# Variants of a minibinder against a bacterial ThiamineS protein

The target was a bacterial ThiamineS protein: MKVLIPGALRSYTDSAQAEADGATLAEVVTALDLQYPGIAFRMVDEQGRIRRHIRFFVDGQPVHDLGRPADPQGELVIVQALSGG

The starting minibinder was: PLSGYQREQDDRLIDALTEVMGLLREIGKKHADDAAVQATIRRVQYAVIAAENASQVEALLKFVKRLRKSLN

Here is the predicted structure of the unmutated complex.
Amino acid sequence: MKVLIPGALRSYTDSAQAEADGATLAEVVTALDLQYPGIAFRMVDEQGRIRRHIRFFVDGQPVHDLGRPADPQGELVIVQALSGG
Amino acid sequence: PLSGYQREQDDRLIDALTEVMGLLREIGKKHADDAAVQATIRRVQYAVIAAENASQVEALLKFVKRLRKSLN
Repeated sequence: MKVLIPGALRSYTDSAQAEADGATLAEVVTALDLQYPGIAFRMVDEQGRIRRHIRFFVDGQPVHDLGRPADPQGELVIVQALSGG
Repeated sequence: PLSGYQREQDDRLIDALTEVMGLLREIGKKHADDAAVQATIRRVQYAVIAAENASQVEALLKFVKRLRKSLN
């Protein structure tokens, strides 16, 4: 599935776009981290919850549970909801 | 004391992001075969992922609301 990367995380990817696959969004995040080590911890905490300053959107819908199925034709949009400090 | 203010700004930003993304989805579905509309949606998406504060996202929200109205 296609992933849009926010500006704050582009030091990991050097691109606004990435591609990763998985049966669930949690597995997609894990696959991203295999490609870009460290990126998952910037987006989710040790309990697998999306961090307060990060939002995931799939097909324009907010995502709160990463256990949901991933749509391989879908687009995951990751945004940072907080200015850097 | 600063965490309370920061939480309010984060909530405001998250609410605006959620609304913008929902409107972009709605417009994109209604106008799936309109290349100019699709290009505009893509440009707004890139602006959203580059935004640094709630005011920037709220400006995009106002733009998207006007776009929806003009296409109706």

All structures and outcomes here came from prediction, and none was measured.

## Step 1: Arg25Lys

Lysine replaced Arg25 in the binder's first helix, where the arginine lay against target Asp59 and hydrogen-bonded to its backbone. The variant ranked level with the parent sequence, here the starting design, and was not kept. The lysine could not be placed reliably, although conserving the positive charge may have been enough.

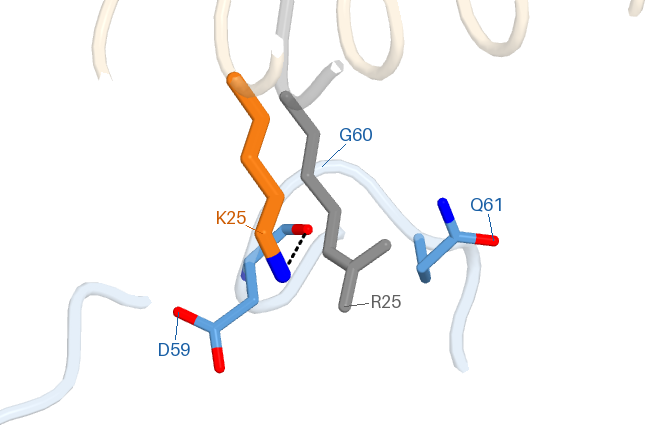
Arg25Lys beside target Asp59, Gly60 and Gln61, with the old side chain gray, the new one orange and target residues blue. Here and below, any dashes link polar atoms that lie close in one sampled model; the text goes by what most predictions agree on, which may be fewer bonds.

## Step 2: Glu52Asp

Binder Glu52, a loop residue that grazed target Leu82 and Ser83, was shortened to aspartate. The ranking hardly moved, and the parent sequence stayed. Aspartate still brushed Leu82, suggesting that side-chain length mattered little at this edge of the interface.

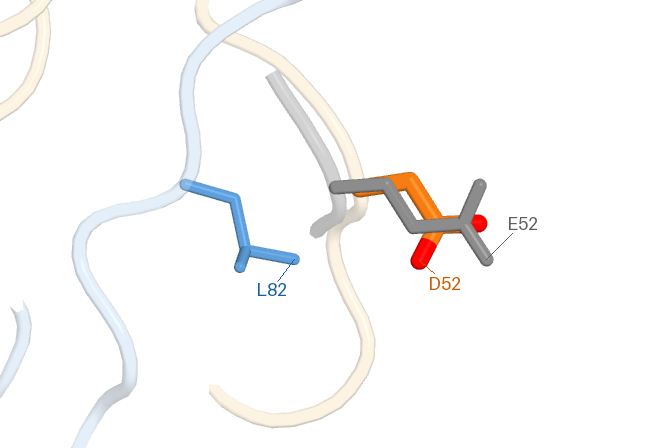
Glu52Asp near target Leu82.

## Step 3: Val48Leu

In the binder's second helix, Val48 only just reached target Val79 and was changed to leucine. This ranked about the same, so valine remained. Leucine found no consistent partner, and binder Leu17 lost its contact with target Phe57, apparently at little cost.

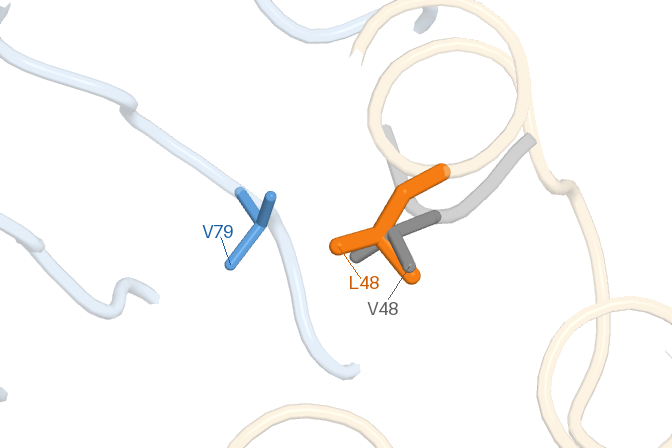
Val48Leu near target Val79.

## Step 4: Asp10Thr

Threonine replaced binder Asp10, a first-helix residue in faint contact with target Ala81 and Leu82. The result was a near tie, and the change was dropped. Threonine's placement was uncertain, but the acidic group seemed dispensable in this background.

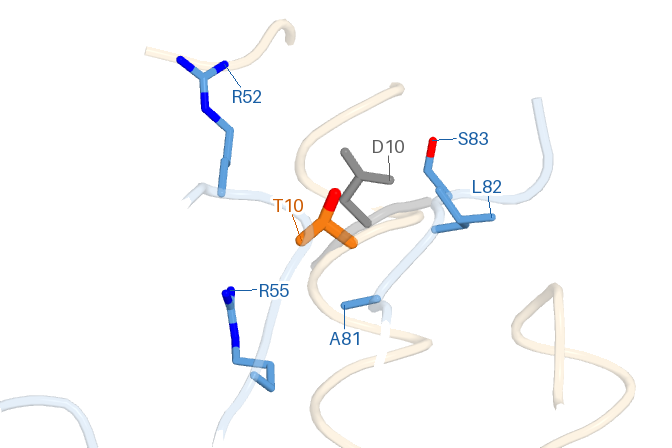
Asp10Thr with target Arg52, Arg55, Ala81, Leu82 and Ser83.

## Step 5: Leu17Tyr

Binder Leu17, resting against target Phe57 and Val79 from the first helix, became tyrosine. The variant ranked alongside the parent sequence and was set aside. The ring had no well-defined position, so the contacts did not explain why its bulk was tolerated.

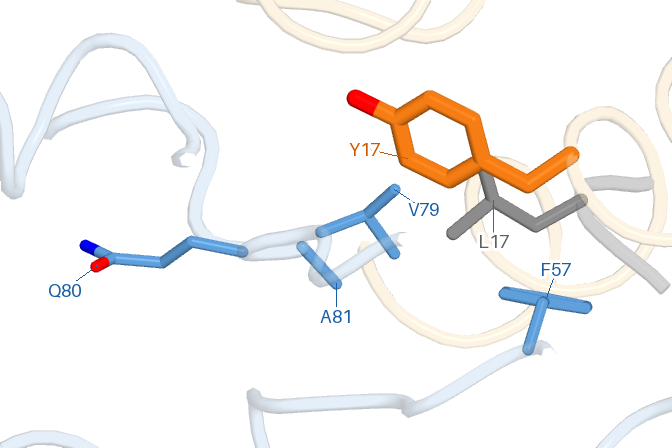
Leu17Tyr with target Phe57, Val79, Gln80 and Ala81.

## Step 6: Ile14Val

Ile14, in the binder's first helix, leaned on target Arg55 and was trimmed to valine. With the ranking essentially unchanged, the parent sequence stood. Valine met Arg55 too, so isoleucine's extra carbon had probably contributed little.

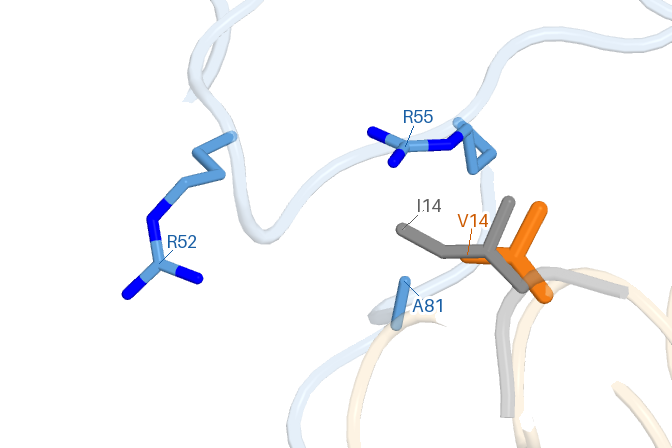
Ile14Val with target Arg52, Arg55 and Ala81.

## Step 7: Asp10Met

Binder Asp10, which skimmed target Ala81 and Leu82, was changed to methionine. It ranked neither clearly higher nor lower, and aspartate stayed. The longer side chain reached target Arg52, but contact between such flexible side chains may have been worth little.

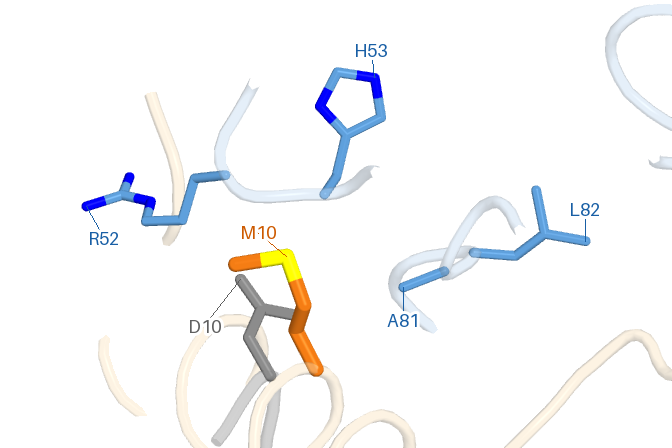
Asp10Met with target Arg52, His53, Ala81 and Leu82.

## Step 8: Ile49Trp

Tryptophan replaced Ile49 in the binder's second helix, where isoleucine sat against Leu4 on a target strand. The variant ranked lower and was discarded. No reliable position emerged for the indole, which was perhaps too bulky for the space beside Leu4.

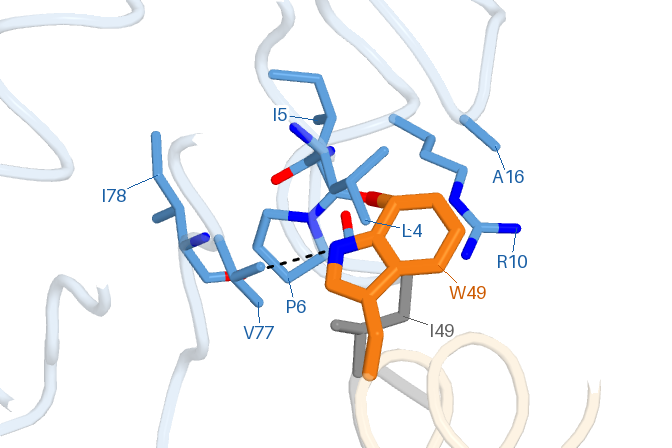
Ile49Trp among target residues including Leu4, Ile5, Pro6 and Val77.

## Step 9: Ile14Leu

Binder Ile14, whose partner was target Arg55, was exchanged for its isomer leucine. This ranked far higher and became the parent sequence.

Leucine nestled among target His53, Arg55 and Ala81, with a backbone hydrogen bond to Arg55. Binder Asp10 settled onto Ala81, and binder Arg7 met target Arg52 despite their like charges. Farther along the helix, binder Leu17 and Thr18 lost contact with target Phe57 and Pro62, respectively. Leucine branches one carbon farther from the backbone than isoleucine, which probably suited this recess and let the helix seat differently. Its greater helix propensity may also have helped.

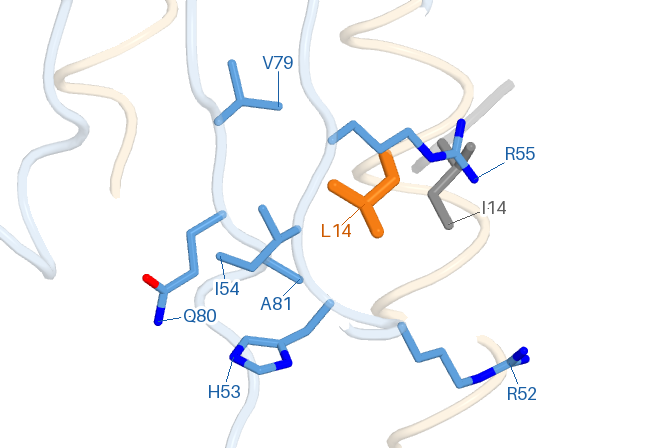
Ile14Leu among target residues including His53, Arg55 and Ala81.

## Step 10: Asp15Lys

Asp15 in the binder's first helix, now salt-bridged to target Arg55, was changed to lysine. The charge reversal ranked far lower, so aspartate was retained.

Lysine made no lasting target contact. Binder Arg7 and Asp11 lost their respective packing and salt bridge with target Arg52, and binder Asp10 left target Ala81. New contacts, from binder Thr18 to target Pro62 and from binder Gln45 to target Leu4 and Glu75, did not compensate. A positive charge facing Arg55 probably pushed this part of the helix off the target's basic patch.

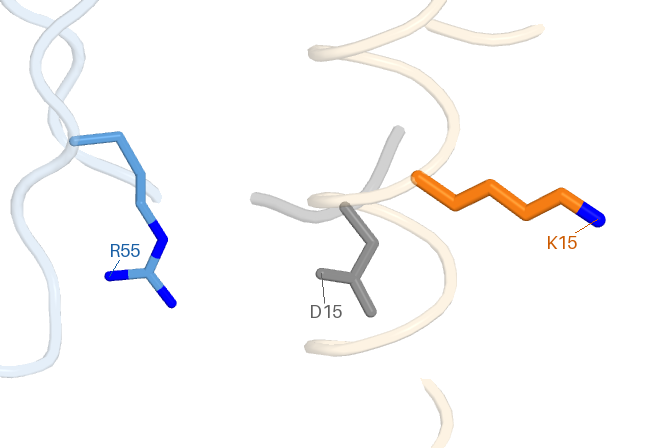
Asp15Lys beside target Arg55.

## Step 11: Asp10His

Histidine replaced binder Asp10, which in this parent sequence touched target Ala81 and hydrogen-bonded to target Ser83. The variant ranked lower and was not carried forward. Histidine contacted target His53, Ala81 and Leu82 and hydrogen-bonded to the Leu82 backbone. These added contacts did not explain the decline, though losing the Ser83 bond or accommodating a rigid ring might have had a cost.

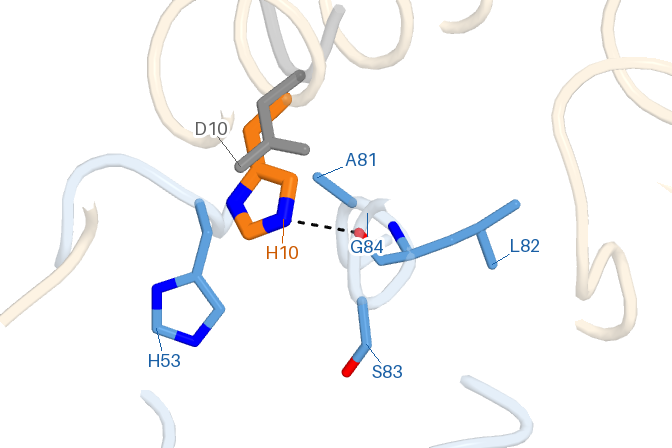
Asp10His with target His53, Ala81, Leu82, Ser83 and Gly84.

## Step 12: Gln45Ile

Gln45 in the binder's second helix, in marginal contact with target Glu75, became isoleucine. The design ranked far higher and took over as the parent sequence.

Isoleucine lightly touched target Leu4 and Val77, while binder Arg25 gained a salt bridge to target Asp59. A nonpolar side chain plausibly suited these hydrophobic strand residues better than an amide, which is costly to shield from water. Still, such light contacts hardly accounted for the size of the gain.

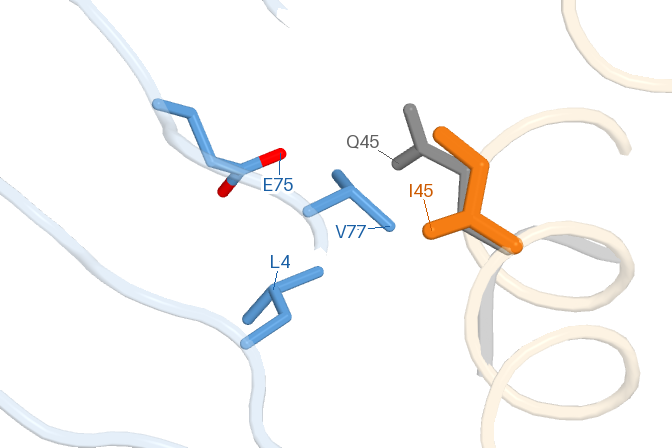
Gln45Ile with target Leu4, Glu75 and Val77.

## Step 13: Leu17Ala

Binder Leu17, by now resting only on target Val79, was cut back to alanine. The smaller residue ranked higher, and the change was carried forward. Alanine still reached Val79, although binder Ile49 lost a contact with target Ile5. A methyl group evidently sufficed for the Val79 contact, and less bulk may have eased the fit in this parent sequence, though tyrosine had been tolerated in the starting one.

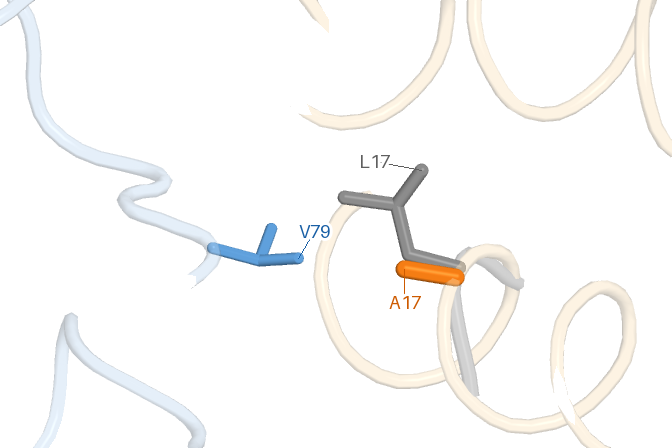
Leu17Ala beside target Val79.

## Step 14: Arg42Asn

Asparagine replaced Arg42 in the binder's second helix, where arginine formed a salt bridge with target Glu75 but also lay near the positive target Lys2. The ranking held steady, and arginine stayed. Asparagine had no persistent target partner, while binder Leu14 gained contact with target Val79. Removing an attraction and a repulsion together may have roughly cancelled out.

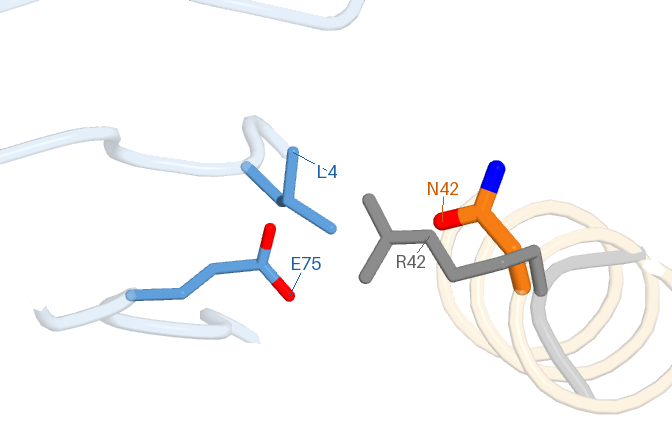
Arg42Asn with target Leu4 and Glu75.

## Step 15: Asp10Met

Binder Asp10, lying against target Ala81, was changed to methionine in the updated background. It ranked on a par with the parent sequence and was not adopted. Methionine kept Ala81 and added target Arg52 and His53, but the wider packing may only have offset the loss of an acid near a basic surface.

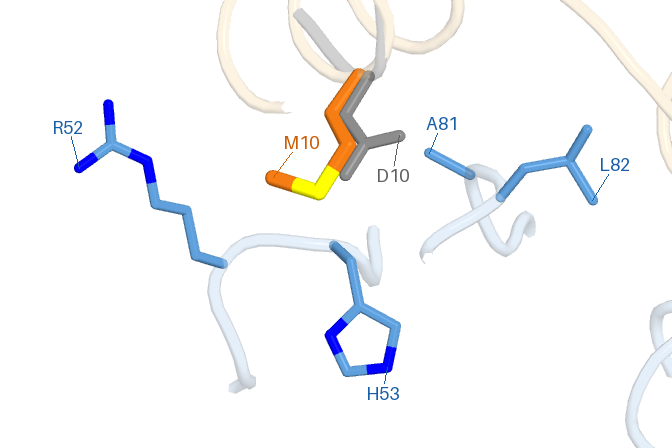
Asp10Met with target Arg52, His53, Ala81 and Leu82.

## Step 16: Leu14Ser

Serine replaced binder Leu14, which sat among target His53, Arg55 and Ala81 and made a backbone hydrogen bond with Arg55. The variant ranked far lower and was dropped. Serine touched and hydrogen-bonded to Arg55 but missed His53 and Ala81, and binder Asp15 and Thr18 lost their polar links to Arg55. The small side chain probably left the recess underfilled and the arginine poorly positioned.

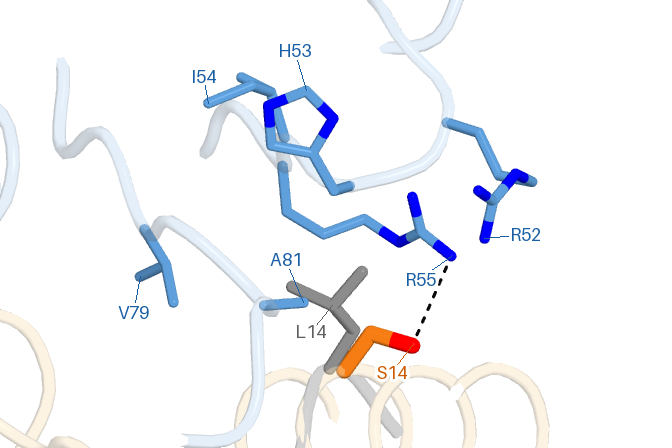
Leu14Ser among target residues including His53, Arg55 and Ala81.

## Step 17: Leu14Trp

Binder Leu14 was next changed to tryptophan at its site against target His53, Arg55 and Ala81. This ranked far below the parent sequence, which was kept.

The indole retained those partners and added target Ile54, Val79 and Gln80. However, binder Asp11 lost its salt bridge to target Arg52, and binder Asp15 and Thr18 lost their bonds to Arg55. The large ring seemed to gain its packing by disturbing the surrounding polar network.

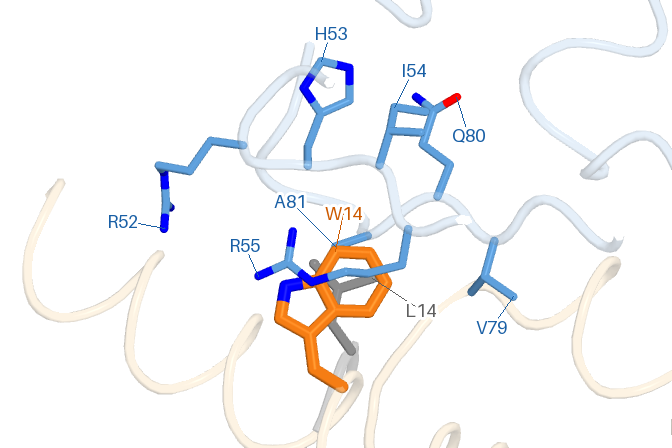
Leu14Trp among target residues including His53, Ile54, Arg55, Val79, Gln80 and Ala81.

## Step 18: Leu14Glu

Glutamate took the place of binder Leu14, bringing an acid to its site beside target His53, Arg55 and Ala81. The ranking came out far lower, and leucine remained. Glutamate lay along Arg55 and formed a salt bridge with it, but binder Asp15 lost its own bridge there, and binder Arg7 and Asp11 lost their packing and bridge with target Arg52. The new acid probably competed with Asp15 while giving up leucine's nonpolar fit.

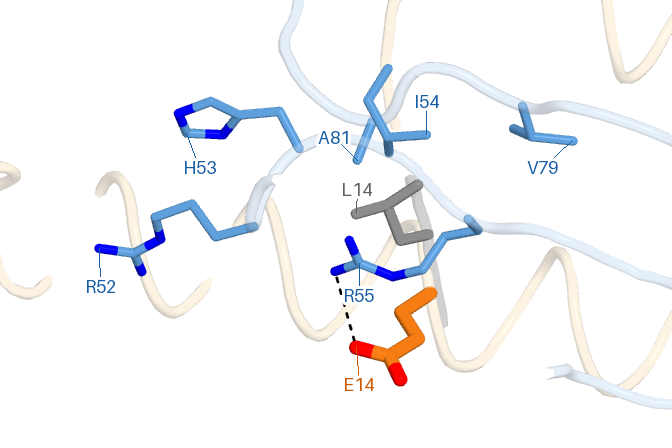
Leu14Glu among target residues including Arg52, His53, Arg55 and Ala81.

## Step 19: Leu14Lys

Lysine was substituted for binder Leu14, the neighbor of target His53, Arg55 and Ala81. It ranked lower and was not kept. Lysine lay against Arg55 and Ala81 and hydrogen-bonded to the backbone of target Arg52, but its charge sat near both arginines, and binder Asp15 lost its salt bridge. Its long aliphatic stem may have partly imitated leucine, making the drop milder than with serine, tryptophan or glutamate.

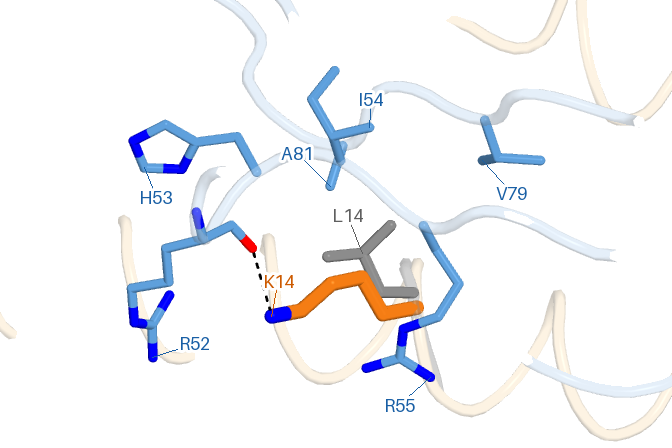
Leu14Lys among target residues including Arg52, Arg55 and Ala81.

## What the predictions favored

The best design came from step 13, carried Ile14Leu, Gln45Ile and Leu17Ala, and ranked far higher than the start: PLSGYQREQDDRLLDAATEVMGLLREIGKKHADDAAVQATIRRVIYAVIAAENASQVEALLKFVKRLRKSLN

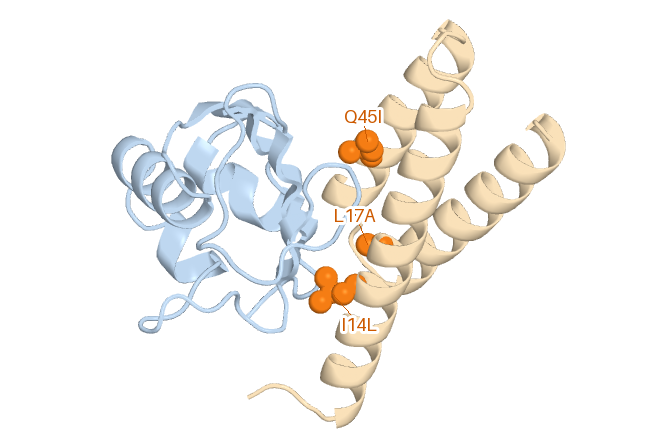
The final complex, with the target pale blue, the binder pale orange and side chains that differ from the start as orange spheres.

The predictions favored leucine at binder position 14, fitted against target His53, Arg55 and Ala81. Around it, binder Asp11 and Asp15 paired with target Arg52 and Arg55, respectively, and binder Thr18 hydrogen-bonded to Arg55. Every replacement of Leu14 broke the Asp15 bridge, suggesting that predicted binding depended on the nonpolar fit and the polar network together.

Across the target's strands, the favored side chains were nonpolar and modest in size: binder Ala17 on target Val79, binder Ile45 on target Val77 and binder Ile49 on target Leu4. Binder Met21 covered target Phe57, Gly60 and Val77, and binder Tyr46 met target Leu4, Ala16 and Gln17, though neither was varied. Binder positions 25, 42, 48 and 52 tolerated the changes tried, and nothing tried at position 10 improved on aspartate.

The predictions argued against small polar, charged, very bulky or beta-branched residues at binder position 14, and against lysine at 15, tryptophan at 49 and histidine at 10. Extra contacts alone did not ensure a higher rank, particularly when they cost the binder its salt bridges to the target's arginines.